User: The target is a response regulator transcription factor from the Burkholderia cepacia complex.

Target sequence: MACYDNRGKPYKTVSRENTRFAMRPDYQPIRVVILDDHAVVQHGITTYLTEKTDIEVAASFEKSRDLIRWLEANHADVVLLDYTLGPNEIDGVNLIKLVNTRFLDSRILMTSSNDSPATVNVTIRAGALGFLRKSEALGELANAIRVVAKT

Starting binder: MEEYELDENDELFVIKNGKLQAYPMVNIARANGIDPDSDDALEKVLEVMEKLEREGIIEIIAYIVRRRRR

This is the structural model for those sequences.
């Protein structure tokens, strides 16, 4: 029997999600939203954060338009932008500026394979509070999320 | 518009000797003759740190800045 998905794209069934613990009323987990155009990377990050940490992955998107729409109606403490700055880096910097100016309670943590000093400089000056260079070091990702969330 | 002076609270987080360490960016700038109040101080500090990583002295995990607004 096939599971329904919104527009007919079957979603691979992954048993159970996180939910381990940590939902006390006076304790609020850090909420993260992810933008990454590589679905496998999104899944690896989401699985790790959900299963090994008290960080909540509230949503993840492949397209910046969907991220922006979500932020108009929802809150995230940290926006994790795993966004490769391609030949049109203006779009990536403009996205950072847009999020930073429209969603003041959301802090931006960048990750990108293009991590030159020039790229890090322009993204931080655009409003990112952090830039993680080694995204496969998932324990360090969680630490970076926590540091950025406190800023 | 894109004025970004280094703040005493801006820190660089790196792995050194297997441990996560935080370095105030202004201290890095001063140790390398970079004026922390200059417009290009951040980029110059980042270039210093990339050089140290290329030389095998540090491993840079993340750059994290703290806003000085409040």

Advisor: Every structure and binding effect described here is a computational prediction, not a measurement.

User: What happens with binder Tyr23 to Leu?

Advisor: Tyr23, on the second strand, makes no lasting target contact. Predicted binding is essentially unchanged. Leucine makes none either, which probably explains the indifference, and the parent sequence stays.

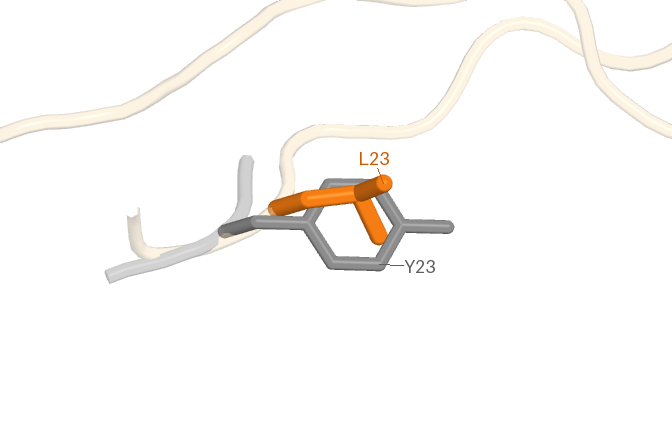
Tyr23 to Leu, with no target residue nearby; close-ups show old side chains gray, new ones orange and target residues blue. Dashes in these pictures mark polar contacts in a single prediction; the text follows the consensus of the predictions, so the two can differ.

User: And Ile64 to His?

Advisor: Ile64, on the third strand, rests against the target's Val147. Predicted affinity decreases sharply. No reliable bound arrangement emerges, perhaps because a polar ring suits this hydrophobic spot poorly.

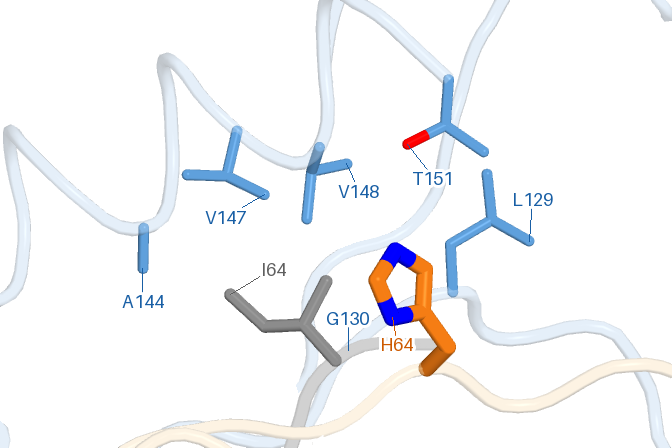
Ile64 to His, overlaid on the earlier pose, near target Leu129, Ala144 and Val147.

User: What about Tyr4 to His with Ile60 to Ala?

Advisor: The binder's loop residue Tyr4 lies against target Ile124 and Arg125, and Ile60 against target Arg133. This candidate ranks about level and is not kept. His4 only grazes Arg125, and Ala60 target Glu136. The binder shifts, losing some backbone hydrogen bonds, but new contacts from its Asp39 and Leu42 may compensate.

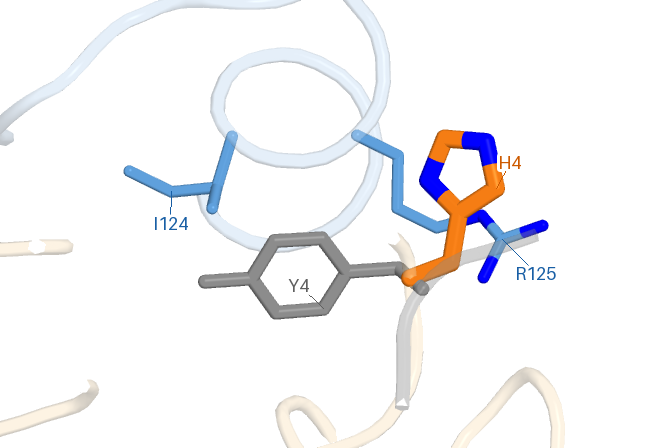
Tyr4 to His beside target Ile124 and Arg125.

User: Suppose both Glu43 and Glu53 change to Asp?

Advisor: Both sit on the second helix, Glu43 touching target Asn121 and Glu53 forming a salt bridge with target Arg133. The modelled interaction gets weaker. Asp53 keeps its bridge, while Asp43 hydrogen-bonds to Asn121 and pairs with target Arg125. Binder Asp39 loses its own bridge to Arg125, so the new pair may merely displace an old one.

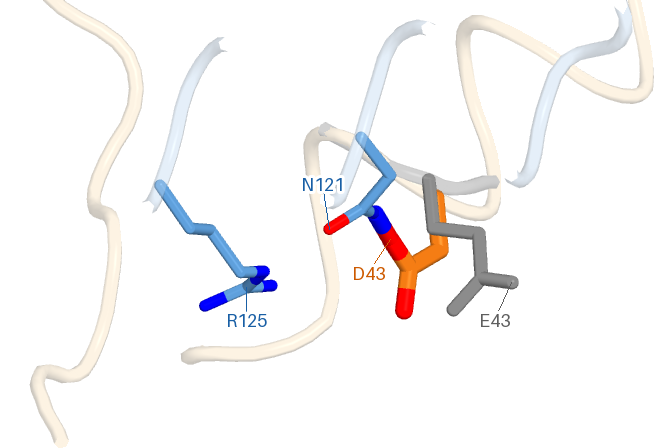
Glu43 to Asp near target Asn121 and Arg125, with the old binder overlaid on the new pose.

User: How do Tyr4 to Asp and Arg66 to His fare?

Advisor: Tyr4 covers target Ile124 and Arg125, while Arg66, in the tail, brushes target Val147 and Thr151. The calculation disfavors the pair. His66 settles against Thr151 and Asp4 bridges to Arg125, but that arginine loses its hydrogen bond to binder Glu2 and its bridge to Asp39. Again, the acids may be competing.

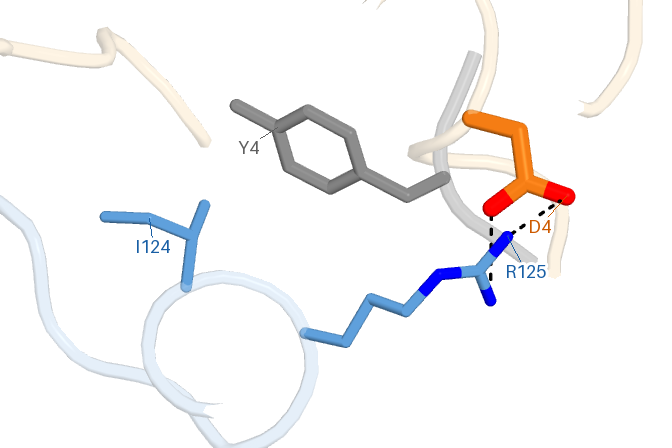
Tyr4 to Asp beside target Ile124 and Arg125.

User: And Glu53 to Asp alone?

Advisor: Glu53 pairs with the target's Arg133. Predicted binding is improved, and this becomes the parent sequence. The shorter acid keeps the bridge, and binder Ile64 gains contact with target Val148, possibly through subtly different seating. This suggests Glu43 to Asp was the costly half of the earlier pair.

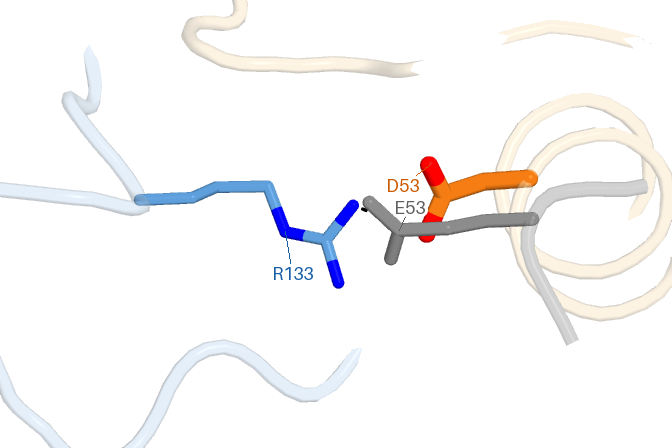
Glu53 to Asp beside target Arg133.

User: What do Phe13 to Arg and Ile64 to His do?

Advisor: Phe13, on the first strand, touches target Val147, and Ile64 now meets Ala144, Val147 and Val148. The candidate ranks lower. The binder shifts, Arg13 bridges to target Glu140, and His64 retains only Val147. The new charge pair apparently cannot repay the lost hydrophobic packing.

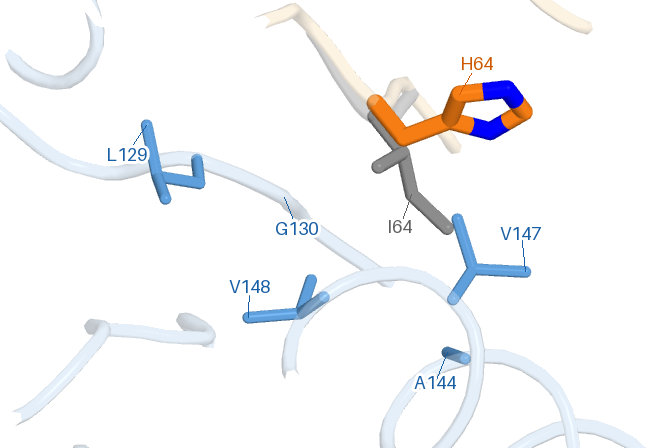
Ile64 to His near target Ala144, Val147 and Val148.

User: How about Ile64 to His with Arg66 to Lys?

Advisor: Ile64 occupies that same patch, and Arg66 leans on target Thr151. Predicted affinity decreases. His64 reaches Ala144 and Val147 but not Val148, Lys66 finds no stable partner, and binder Arg67 approaches the similarly charged target Arg107. Any of these could contribute.

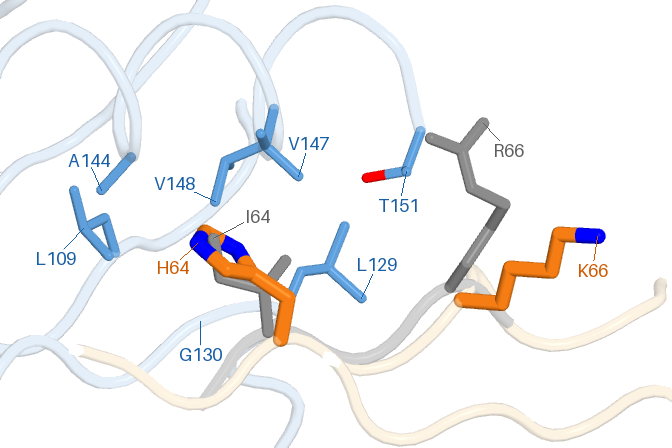
Ile64 to His and Arg66 to Lys near target Ala144, Val147, Val148 and Thr151.

User: What if this parent sequence gets only Ile64 to His?

Advisor: The isoleucine contacts target Ala144, Val147 and Val148. The modelled interaction gets much weaker. No trustworthy pose is found, reinforcing the inference that this patch prefers an aliphatic side chain.

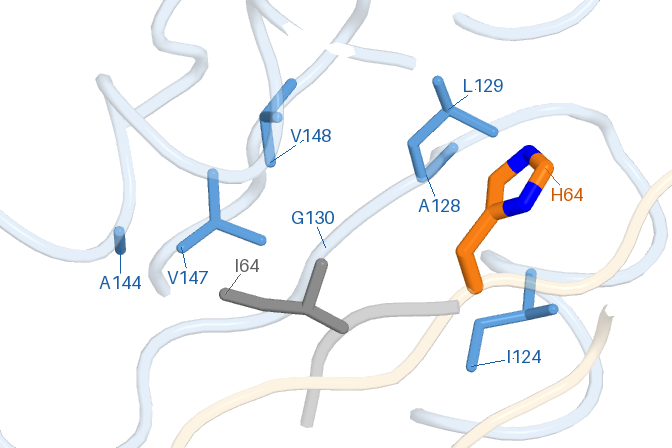
Ile64 to His, overlaid on the earlier pose, near target Ala144, Val147 and Val148.

User: And Phe13 to Arg with Arg66 to Lys?

Advisor: Phe13 touches target Val147, and Arg66 target Thr151. Predicted binding is greatly reduced. Arg13 pairs with target Glu140, and Lys66 hardly reaches Thr151. The binder moves, probably at a cost: its Tyr4 and Leu42 lose their packing against target Arg125 and Ile124, respectively.

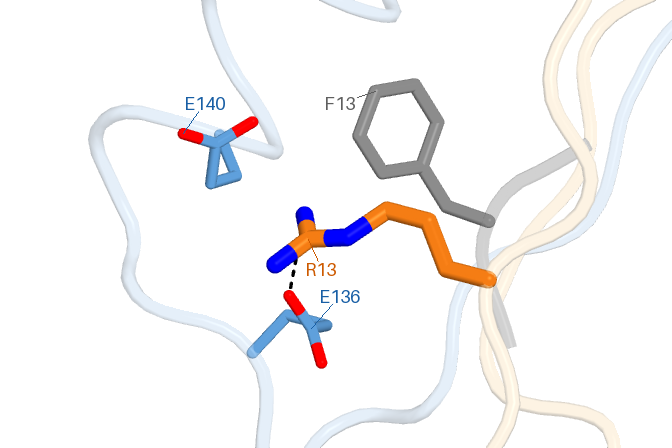
Phe13 to Arg near target Glu136 and Glu140, with the old binder overlaid on the new pose.

User: What does Phe13 to Arg do by itself?

Advisor: It removes the ring that meets target Val147. The calculation strongly disfavors it. Arg13 holds no target contact, binder Tyr63 leaves target Arg133, and binder Glu59 nears the like-charged target Glu136. Phenylalanine may help position the binder's strands. The contacts don't explain why this mutation and Ile64 to His cost less together than separately.

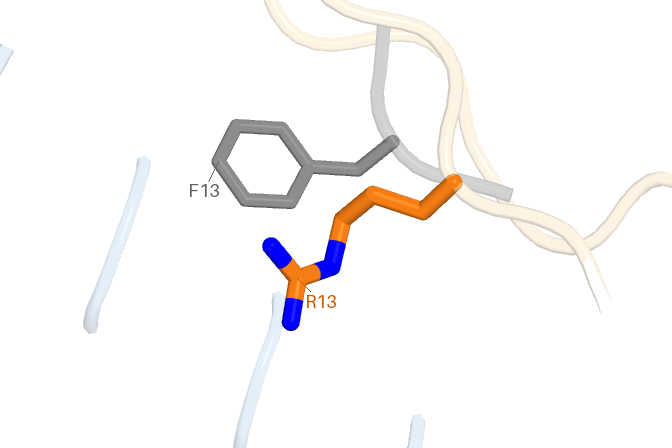
Phe13 to Arg, with the old binder overlaid on the new pose and no target residue nearby.

User: What about Glu3 to Asp and Leu42 to Ala?

Advisor: Glu3, in the opening loop, skims target Arg125, while Leu42, on the second helix, presses against target Ile124. This candidate ranks far lower. Its pose is uncertain. Losing leucine's hydrophobic bulk is a plausible cause, but neither mutation is tested alone.

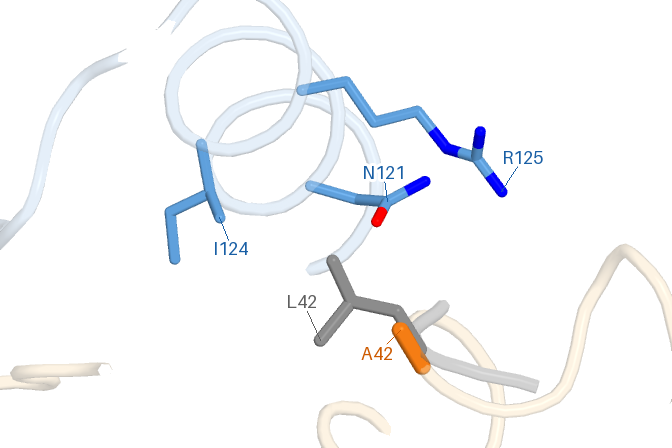
Leu42 to Ala near target Asn121, Ile124 and Arg125.

User: And Ile64 to Lys with Arg67 to Val?

Advisor: Ile64 sits on target Ala144, Val147 and Val148, and Arg67 hydrogen-bonds to the backbone of target Ile124. Predicted affinity decreases steeply. No dependable pose results. Lysine brings charge to a nonpolar patch and valine's side chain cannot hydrogen-bond, so either could be responsible.

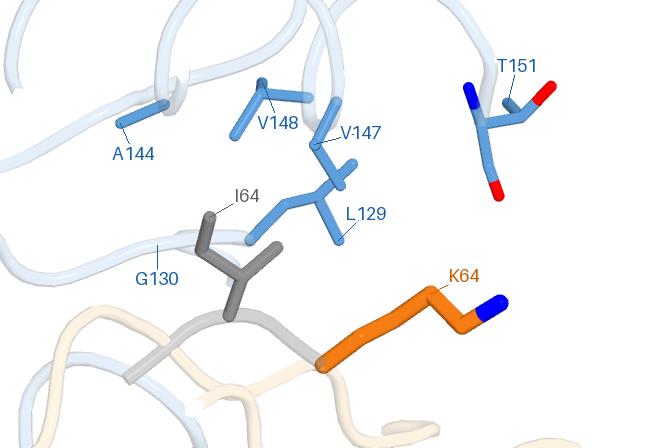
Ile64 to Lys, overlaid on the earlier pose, near target Ala144, Val147 and Val148.

User: What happens with Met49 to Ala and Asp53 to Glu?

Advisor: Met49, on the second helix, has no regular target contact, and Asp53 bridges to target Arg133. The modelled interaction gets stronger, making this the parent sequence. Glu53 keeps the bridge, Ala49 stays clear of the target, and a shift brings binder Met1 onto target Val122. Only Ala49 now differs from the starting binder, so it likely drives the gain, perhaps by changing how the helix settles.

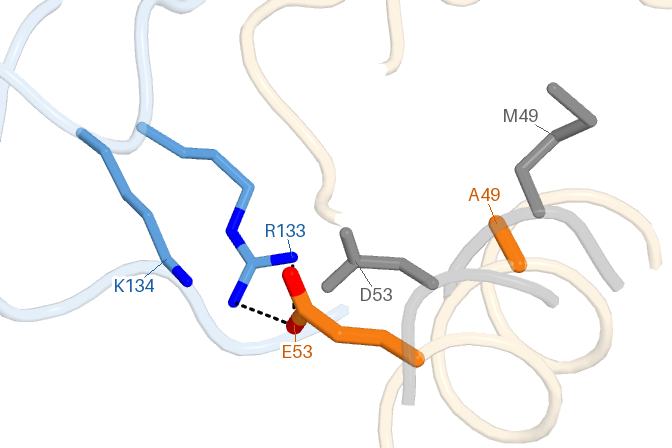
Met49 to Ala and Asp53 to Glu near target Arg133 and Lys134.

User: How do Glu50 to Asp and Arg66 to Lys compare?

Advisor: Glu50, on the second helix, touches target Pro117 and pairs with Arg133; Arg66 currently has no persistent partner. The calculation favors this candidate, which becomes the parent sequence. Asp50 keeps Pro117 but loses the bridge, Lys66 lightly touches target Leu129 and Thr151, and binder Arg67 gains Thr151. A better-seated tail might help, though neither mutation can be credited alone.

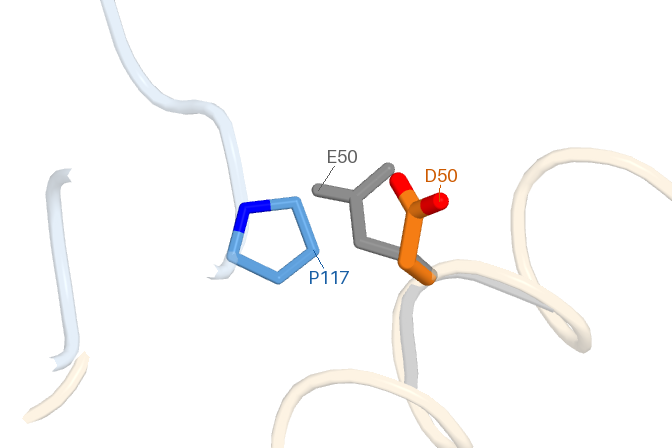
Glu50 to Asp beside target Pro117, with the old binder overlaid on the new pose.

User: What about Phe13 to Arg and Ile64 to His in this background?

Advisor: Here Phe13 has no firm target contact, and Ile64 touches target Val147. Predicted binding is heavily reduced. Arg13 bridges to target Glu140 and His64 still meets Val147, but the binder shifts and its Met1 and Glu2 lose their hold on target Val122 and Arg125. The damage seems to spread through the pose.

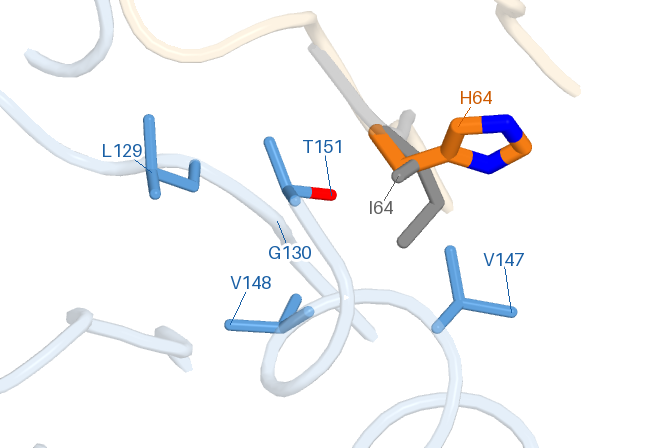
Ile64 to His near target Leu129, Val147 and Val148.

User: And Asn27 to Arg?

Advisor: Asn27, on the first helix, does not consistently touch the target. Predicted affinity is about the same, so the parent sequence stays. Arginine also finds no partner, presumably why it matters little, although the binder shifts and its Met1 leaves target Val122.

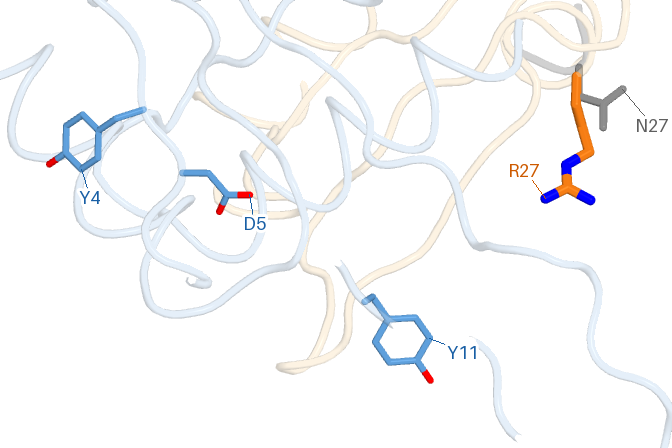
Asn27 to Arg near the target's Tyr4, Asp5 and Tyr11.

User: Which design ranks highest, and what does this target want?

Advisor: The best carries Met49 to Ala, Glu50 to Asp and Arg66 to Lys. It ranks far higher than the starting binder, with a confidently predicted interface.

Final binder: MEEYELDENDELFVIKNGKLQAYPMVNIARANGIDPDSDDALEKVLEVADKLEREGIIEIIAYIVKRRRR

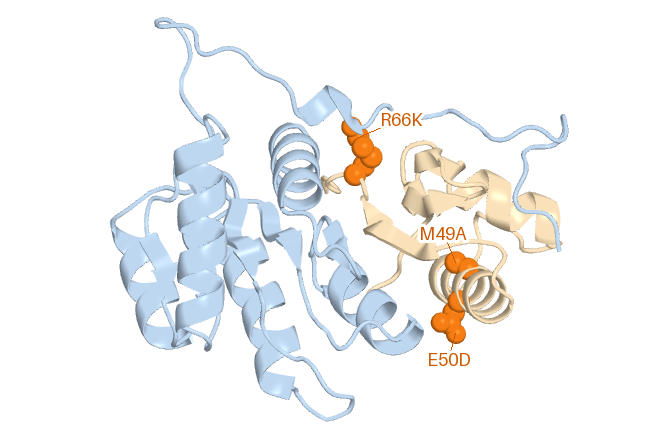
The final complex, with the target pale blue, the binder pale orange and side chains that differ from the start as orange spheres.

The predictions favor a binder strand whose Ile61, Tyr63 and Val65 form backbone hydrogen bonds with target Arg133, Phe131 and Leu129, with aliphatic Ile64 against target Val147. Alongside it, hydrophobic binder residues Leu42 and Leu46 cover target Pro117, Val120, Asn121 and Ile124. Binder acids meet the target's arginines: Asp39 pairs with Arg125, and either acid at position 53 with Arg133. The binder's Met1, Glu2 and Tyr4 also gather around Arg125.

The calculations favor keeping binder Phe13, a small residue at 49, and Asp50 together with Lys66, while positions 23 and 27 tolerate the mutations tried. They argue against histidine at 64 and arginine at 13 and, less certainly because these come in pairs, against lysine at 64, shrinking Leu42, or aspartates at 4 and 43 that compete for target Arg125. A new salt bridge is no guarantee of stronger predicted binding when it disturbs the contacts already there.